The target is glucosamine kinase from an unclassified Brenneria, possibly a single domain of it.

Target sequence: MKCVLKDMPIDADQPFDEARESGLCQQLWPGQSRFMIVTGGFTRVLYWHDGKLACRGGECFPIGNPASLSRLGLWAIQEMLQAVENIMPLSPLSESLFAHFNNSIEQVIDWSKQARPEDYTRQAKRLLARPYDVLSMQLLRRCAGELNELLSHPPVSRPDTVWLSGELAAACFPYLDPGGRAP

Starting nanobody, numbered sequentially: QVQLVESGGGLVQAGGSLRLSCAASGRTFSELSMGWFRQAPGKERDIVAAINAEDGYTYYADSVKGRFTISRDNAKNTVYLQMNSLKPEDTAVYYCNAPPTSTTISGPEGSWGQGTQVTVSS

This is the structural model for those sequences.
């Protein structure tokens, strides 16, 4: 199955909206099938087939919502804190994250008690601005692993192509399995 | 839309030097984070060196630190990889990459070049 990066008019920083997203699919691909992963704060797998839209994923952060900006942001905060606690050098991304909390572990902890998935998504956006930071690359490889897992469960029709959408998908693309990337 | 063309590969003796170039066409070169990757036969493609557009941060894989230097020339829309003290283990096809910087994505990937072969003889 071949992965293709596509621009999709679906905002994956918002929860799934069946009526809106099904209507878009009918407008864009009447009488066609599309297997898609739209990445963002609420990453979801979409299968448009026979005029119906099936959806999975994008719920239950932090236990669920794999391959998402919210999960990536959570990982970034976790790795930054571990580096601070172990007195390790911080990458520029980790320095920026910690500085946002006034270089205070207590402020990170206090913030985390109220933090919503959107708050973690905002931290992940800082990671995406630094795609080749050592921490960014580490976590984007981990995220690509979750994308590979989502891709391992195709629809029964076994489509030849999956469309990947969103800046997270683009950032993970170098780390996806070589057989799944476009030439 | 960005197109990347690598050049500067070739055959060189161990201990020698090569300079790879990655010329970019497009209006947004200064906004692009750029990376050099390599792939040896039977191995996965691995990052070698990179430079982030946001802050100019440079990254080097442990195997090349102190020997390789990445740089960019925005006036020429080009990223360079200066490779010194080359070893037979550095033999690979070298690729440059510029992932998209916008929230809008079109096409099958970020931008990759065609690759340039570097062969280091012992």

All structures and outcomes here are computed predictions, and none has been tested experimentally.

## Positions 35 and 108

What does G35→S/P108→L, in CDR1 and CDR3, do to the starting design? The variant underperforms in silico and is dropped. Originally, G35 grazes target Y132, while P108 brushes several target residues, including V4, L5 and A182. The variant cannot be placed reliably on the target, and neither replacement can be blamed alone.

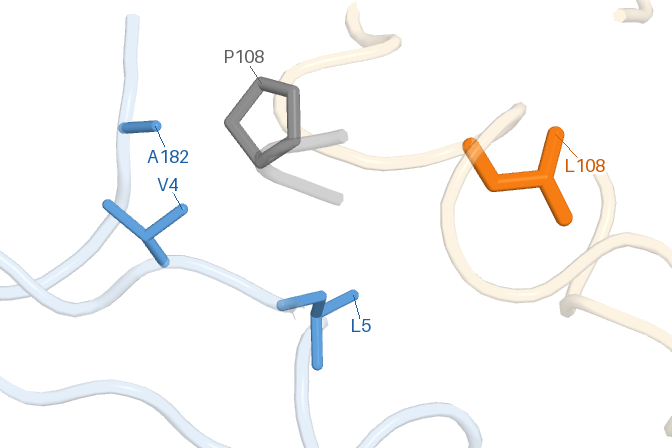
P108→L is overlaid on the earlier pose near target V4, L5 and A182, with the old side chain gray, the new one orange and target residues blue. Here and below, any dashes link polar atoms that lie close in one sampled model; the discussion ignores those that don't recur across predictions.

## Asparagine at 105

Does I105→N in CDR3 make a difference? Predicted affinity is about the same, so the starting design remains the incumbent. Isoleucine has no consistent partner, and asparagine only skims target L5. Nearby contacts rearrange without net benefit, with binder P100 trading target A170 for L5.

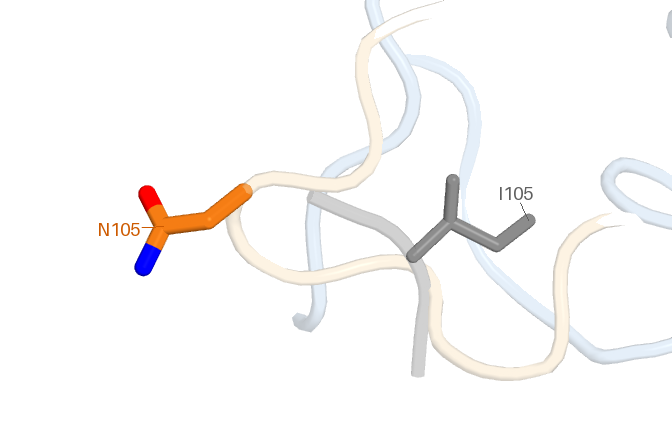
I105→N is shown with the old binder overlaid on the new pose and no target residue close enough to draw.

## Positions 34 and 50

How does M34→I/A50→G, in CDR1 and CDR2, fare? It is predicted to boost binding greatly and becomes the incumbent. Position 34 has only glancing contact with target Y132 before and after, while position 50 loses the methyl group that rested against it. Binder N97 gives up a hydrogen bond to that tyrosine, but the backbone of binder G35 gains one. Binder Y59 now also meets Y132, and binder F37 reaches target P174. The extra room may let the tyrosine settle differently, though the two replacements' contributions cannot be separated.

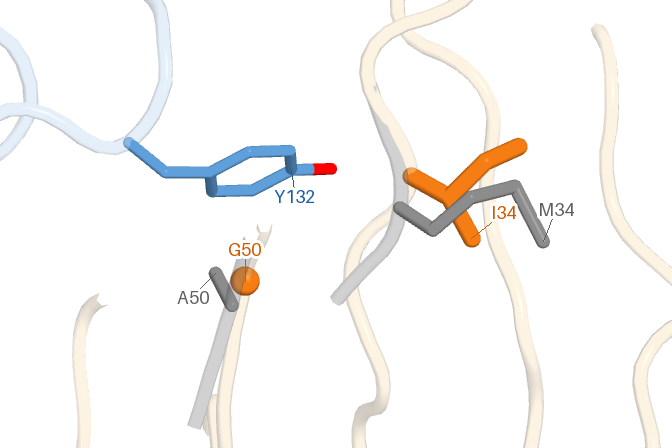
M34→I/A50→G is shown around target Y132.

## Glutamine at 35

What about G35→Q in CDR1? Predicted affinity is far lower, and glycine stays. The incumbent's G35 hydrogen-bonds through its backbone to target Y132, whereas the variant finds no convincing bound arrangement. A side chain here probably crowds the tyrosine, which would also fit the earlier serine-containing variant.

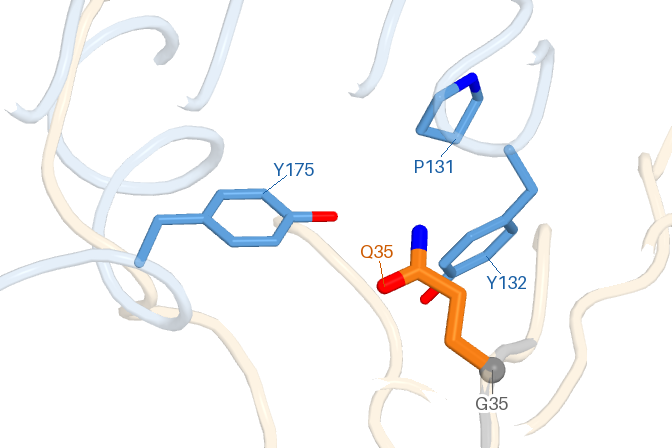
G35→Q is overlaid on the earlier pose beside target P131, Y132 and Y175.

## Alanine at 33

What happens when S33→A removes a hydroxyl from CDR1? The replacement is computed to be unfavorable and is not kept. Both residues lie against target P131 and Y132, but binder E54 stops packing against target R130. Serine may help position the neighboring loop, although its own contacts do not explain the result.

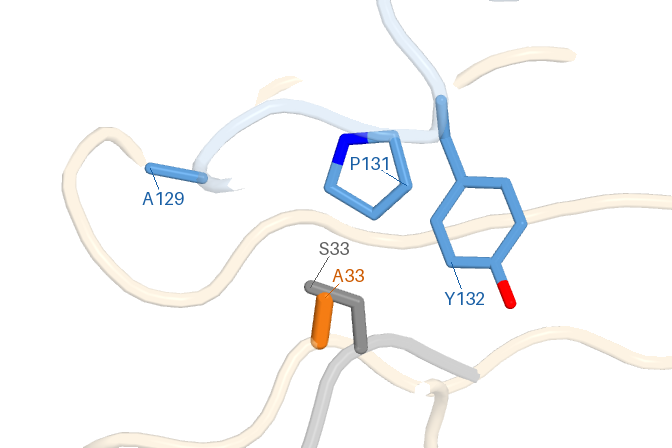
S33→A is shown with target A129, P131 and Y132.

## Lysine at 52

How does the design respond to N52→K in CDR2? It underperforms badly in silico, so the incumbent stands. Asparagine nestles against target R130 and Y132 and hydrogen-bonds to the Y132 backbone. With lysine, no dependable complex emerges. A long, positive side chain plausibly fits poorly beside an arginine and cannot reproduce that short polar link.

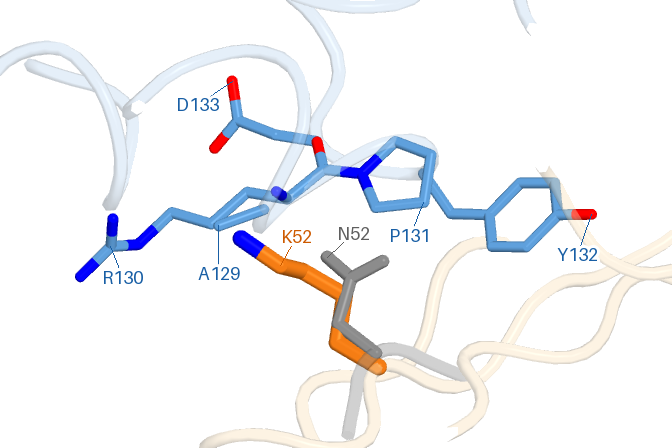
N52→K is overlaid on the earlier pose along target A129 through D133.

## Leucine at 105

Does moving a side-chain branch with I105→L matter in CDR3? The replacement is predicted to be tolerated, with no clear gain, and isoleucine stays. A faint contact with target E167 gives way to an equally faint one with G166, so little seems to depend on the branching.

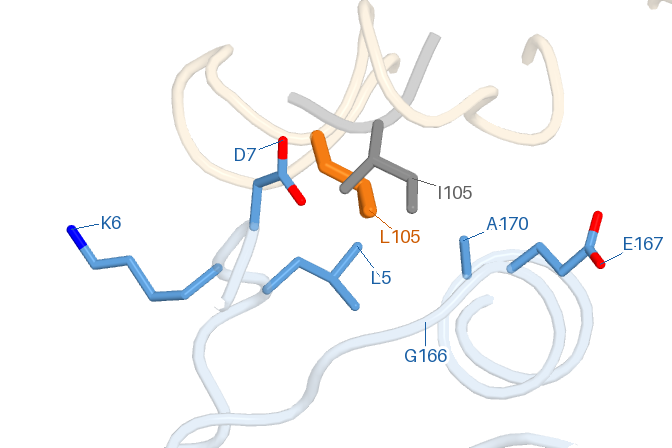
I105→L is shown with target residues including G166, E167 and A170.

## Alanine at 107

What comes of adding a methyl group to CDR3 with G107→A? Predicted affinity hardly moves, leaving the incumbent in place. Neither residue holds a lasting contact with the target in this background, so the methyl apparently has nothing to grip or obstruct.

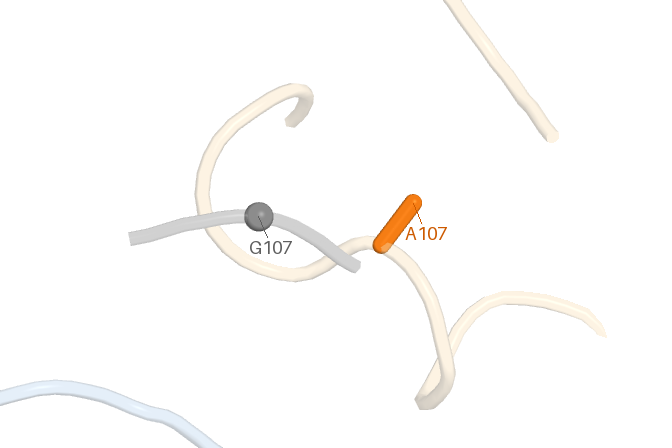
G107→A is shown with the old binder overlaid on the new pose and no target residue within drawing distance.

## Aspartate at 54

Does shortening a CDR2 acid with E54→D change anything? The variant is level with the incumbent in silico and is not adopted. Both acids lean on target R130 and form a salt bridge with it, suggesting that either length can deliver the negative charge.

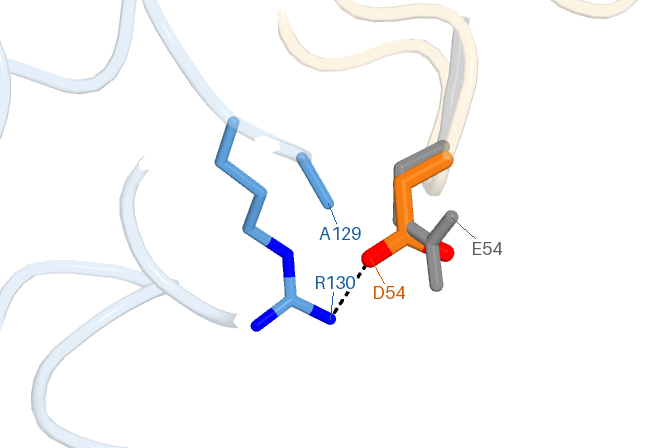
E54→D is shown beside target A129 and R130.

## Leucine at 108

How does P108→L in CDR3 do by itself? It outperforms the incumbent in silico and is carried forward. Proline has no persistent contact in this background, while leucine lightly touches target L5, K6, D7 and A170. Binder P99 gains contact with target A171, and the backbone of binder G107 hydrogen-bonds to target D7, although binder E44 moves near the like-charged target D177. Removing proline's constraint may let the loop fit more closely. This casts suspicion on G35→S in the first variant, though the background differs.

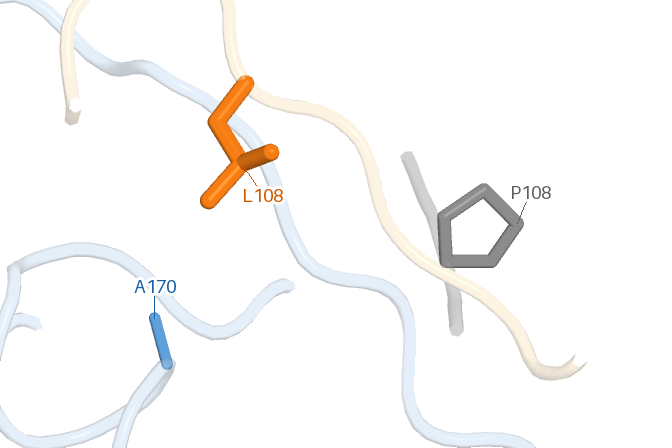
P108→L is shown near target A170, with the old binder overlaid on the new pose.

## Leucine at 52

What if N52→L makes this CDR2 position nonpolar? It is predicted to diminish binding sharply and is discarded. Leucine contacts target R130, P131 and Y132, but loses the hydrogen bond to the Y132 backbone. Binder P99 and I105 also lose packing against target A171 and E167, respectively. Similar size appears to be no substitute for a polar tip.

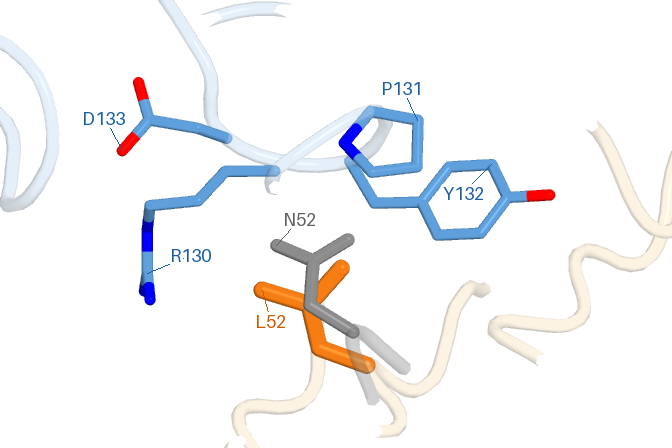
N52→L is shown with target R130, P131, Y132 and D133.

## Aspartate at 52

And N52→D, which keeps the shape but adds a charge? Predicted affinity is lower, so asparagine remains. Aspartate preserves the contacts with target R130 and Y132 and hydrogen-bonds to the backbones of both Y132 and D133. However, CDR3 loses the P99 contact with target A171 and the G107 bond to target D7. Retained hydrogen bonding may explain why the penalty is milder than with lysine or leucine, but the local contacts do not show why there is one.

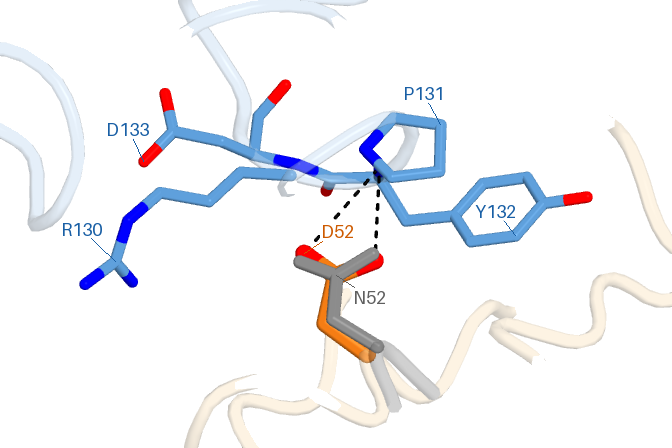
N52→D is shown against target R130 through D133.

## Positions 33 and 105

What follows from enlarging residues in CDR1 and CDR3 with S33→T/I105→F? The pair is predicted to be highly damaging and is set aside. Threonine keeps serine's contacts with target P131 and Y132, while position 105 moves from target G166 and E167 to E167 and A170. The binder shifts on the target, losing the hydrogen bond from its N97 backbone to target Y132 and its P99 contact with target A171. Added bulk at either site could be responsible.

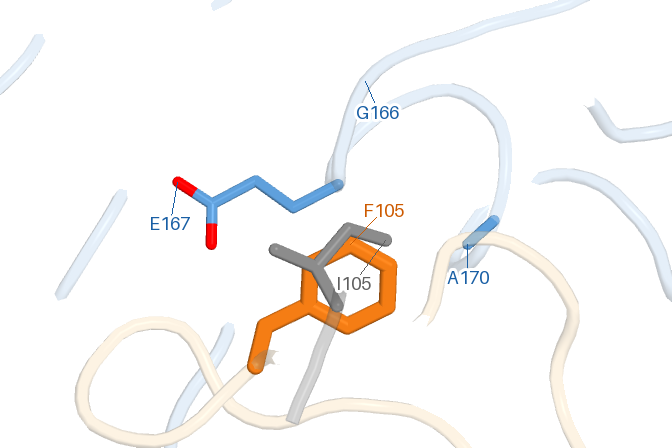
I105→F is shown with target G166, E167 and A170.

## Valine at 101

Does exchanging a hydroxyl for a methyl with T101→V affect CDR3? The replacement is computed to be neutral, and threonine is retained. Both similarly shaped residues merely graze target E167, so the hydroxyl seems to contribute little.

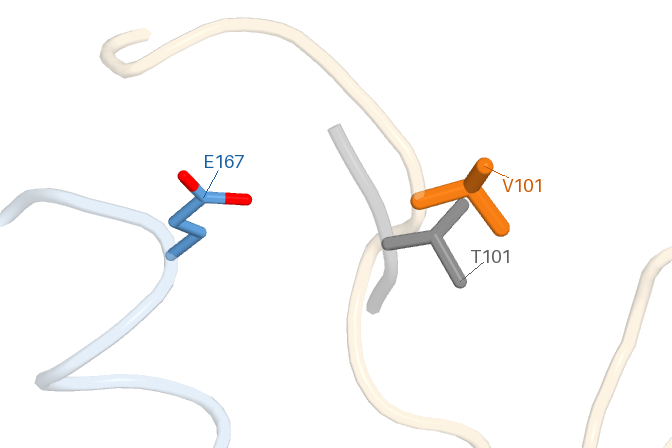
T101→V is shown near target E167.

## Threonine at 106

Where does S106→T, also in CDR3, leave the design? Predicted affinity is essentially unchanged, and the incumbent stays. Threonine sits more firmly against target D7 than serine does, but binder E109 loses its packing against target K6. These small adjustments may cancel out.

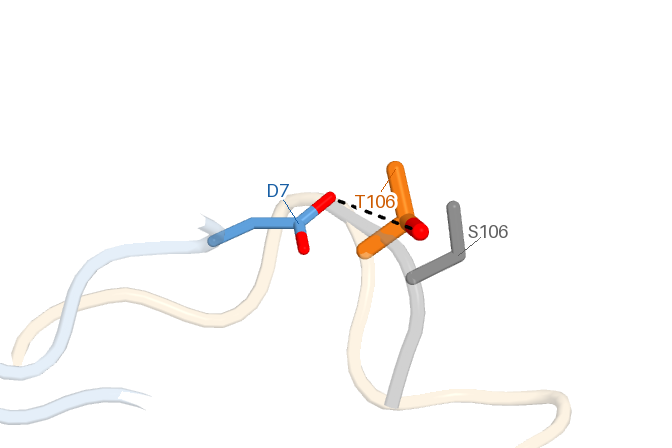
S106→T is shown beside target D7.

## Phenylalanine at 97

What does N97→F do at the base of CDR3? It is predicted to be advantageous, and the variant becomes the incumbent. The hydrogen bond to target Y132 survives, since it now comes from the binder's backbone. Meanwhile, the new ring rests against target F173 and P174. An aromatic side chain likely suits this nonpolar stretch of helix better than a small amide does.

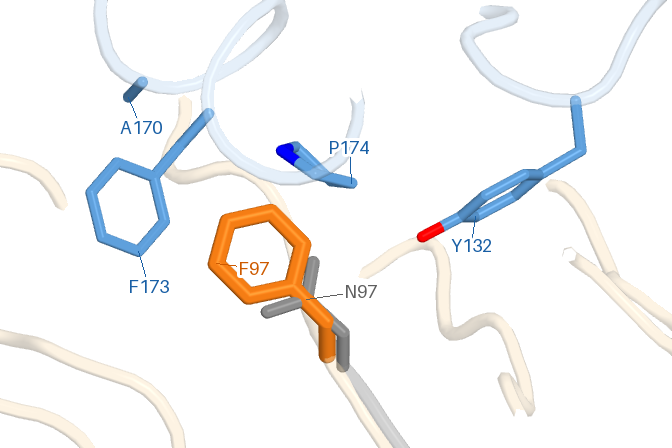
N97→F is shown among target Y132, A170, F173 and P174.

## Positions 33 and 107

How does S33→Y/G107→D, in CDR1 and CDR3, compare? It is computed to be strongly unfavorable and is not kept. Tyrosine retains contact with target P131 and Y132 and reaches A129, hydrogen-bonding to its backbone. Position 107 has no stable partner before or after. As with S33→A, binder E54 loses packing against target R130, hinting that replacing serine disturbs CDR2, but the aspartate could also contribute.

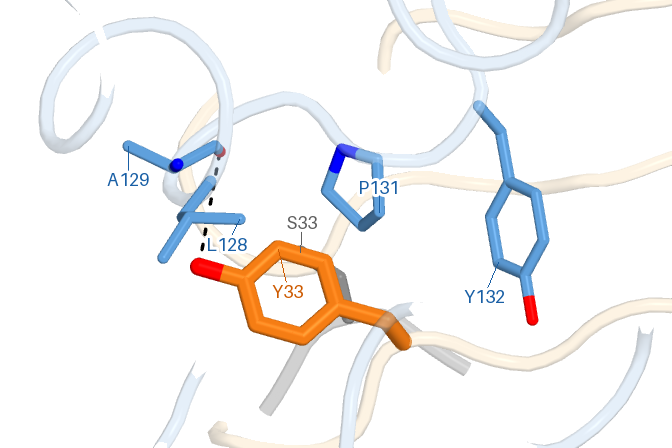
S33→Y is shown with target L128, A129, P131 and Y132.

## The resulting design

The best design carries M34→I/A50→G/N97→F/P108→L. It far outperforms the starting nanobody in silico, and its interface is modelled with confidence.

Final sequence: QVQLVESGGGLVQAGGSLRLSCAASGRTFSELSIGWFRQAPGKERDIVAGINAEDGYTYYADSVKGRFTISRDNAKNTVYLQMNSLKPEDTAVYYCFAPPTSTTISGLEGSWGQGTQVTVSS

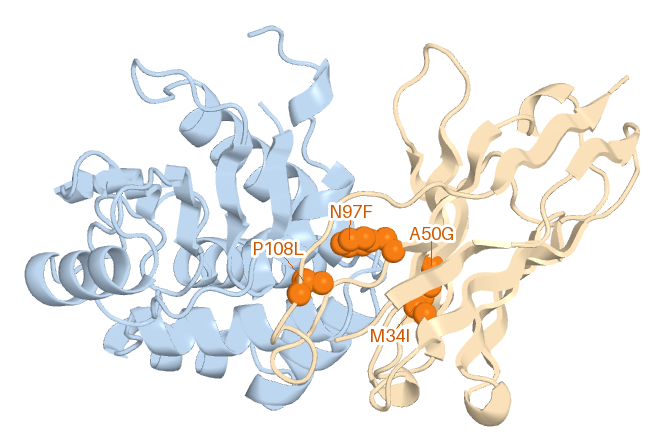
The final complex shows the target in pale blue and the binder in pale orange, with side chains that differ from the start as orange spheres.

## What this target wants

The predictions favor a binder built around target Y132. Binder S33, F37, I47, N52, Y57 and P99 surround it, while the backbones of binder G35 and F97 supply hydrogen bonds. Small residues are preferred nearby: serine at 33, glycine at 35, and glycine at 50, the last tested only together with isoleucine at 34. In CDR2, the predictions favor neutral, polar asparagine at 52 against the target backbone, with acids at 54 and 55 facing target R130.

In CDR3, the predicted gains come from an aromatic ring at 97 against target F173 and P174, and from leucine at 108 beside target L5. The single replacements tried at 101, 105, 106 and 107 make little difference. The predictions argue against adding a side chain at 35, putting a charged or nonpolar residue at 52, or trimming serine 33 to alanine. Larger residues at 33 also look risky, though they appear only in paired replacements.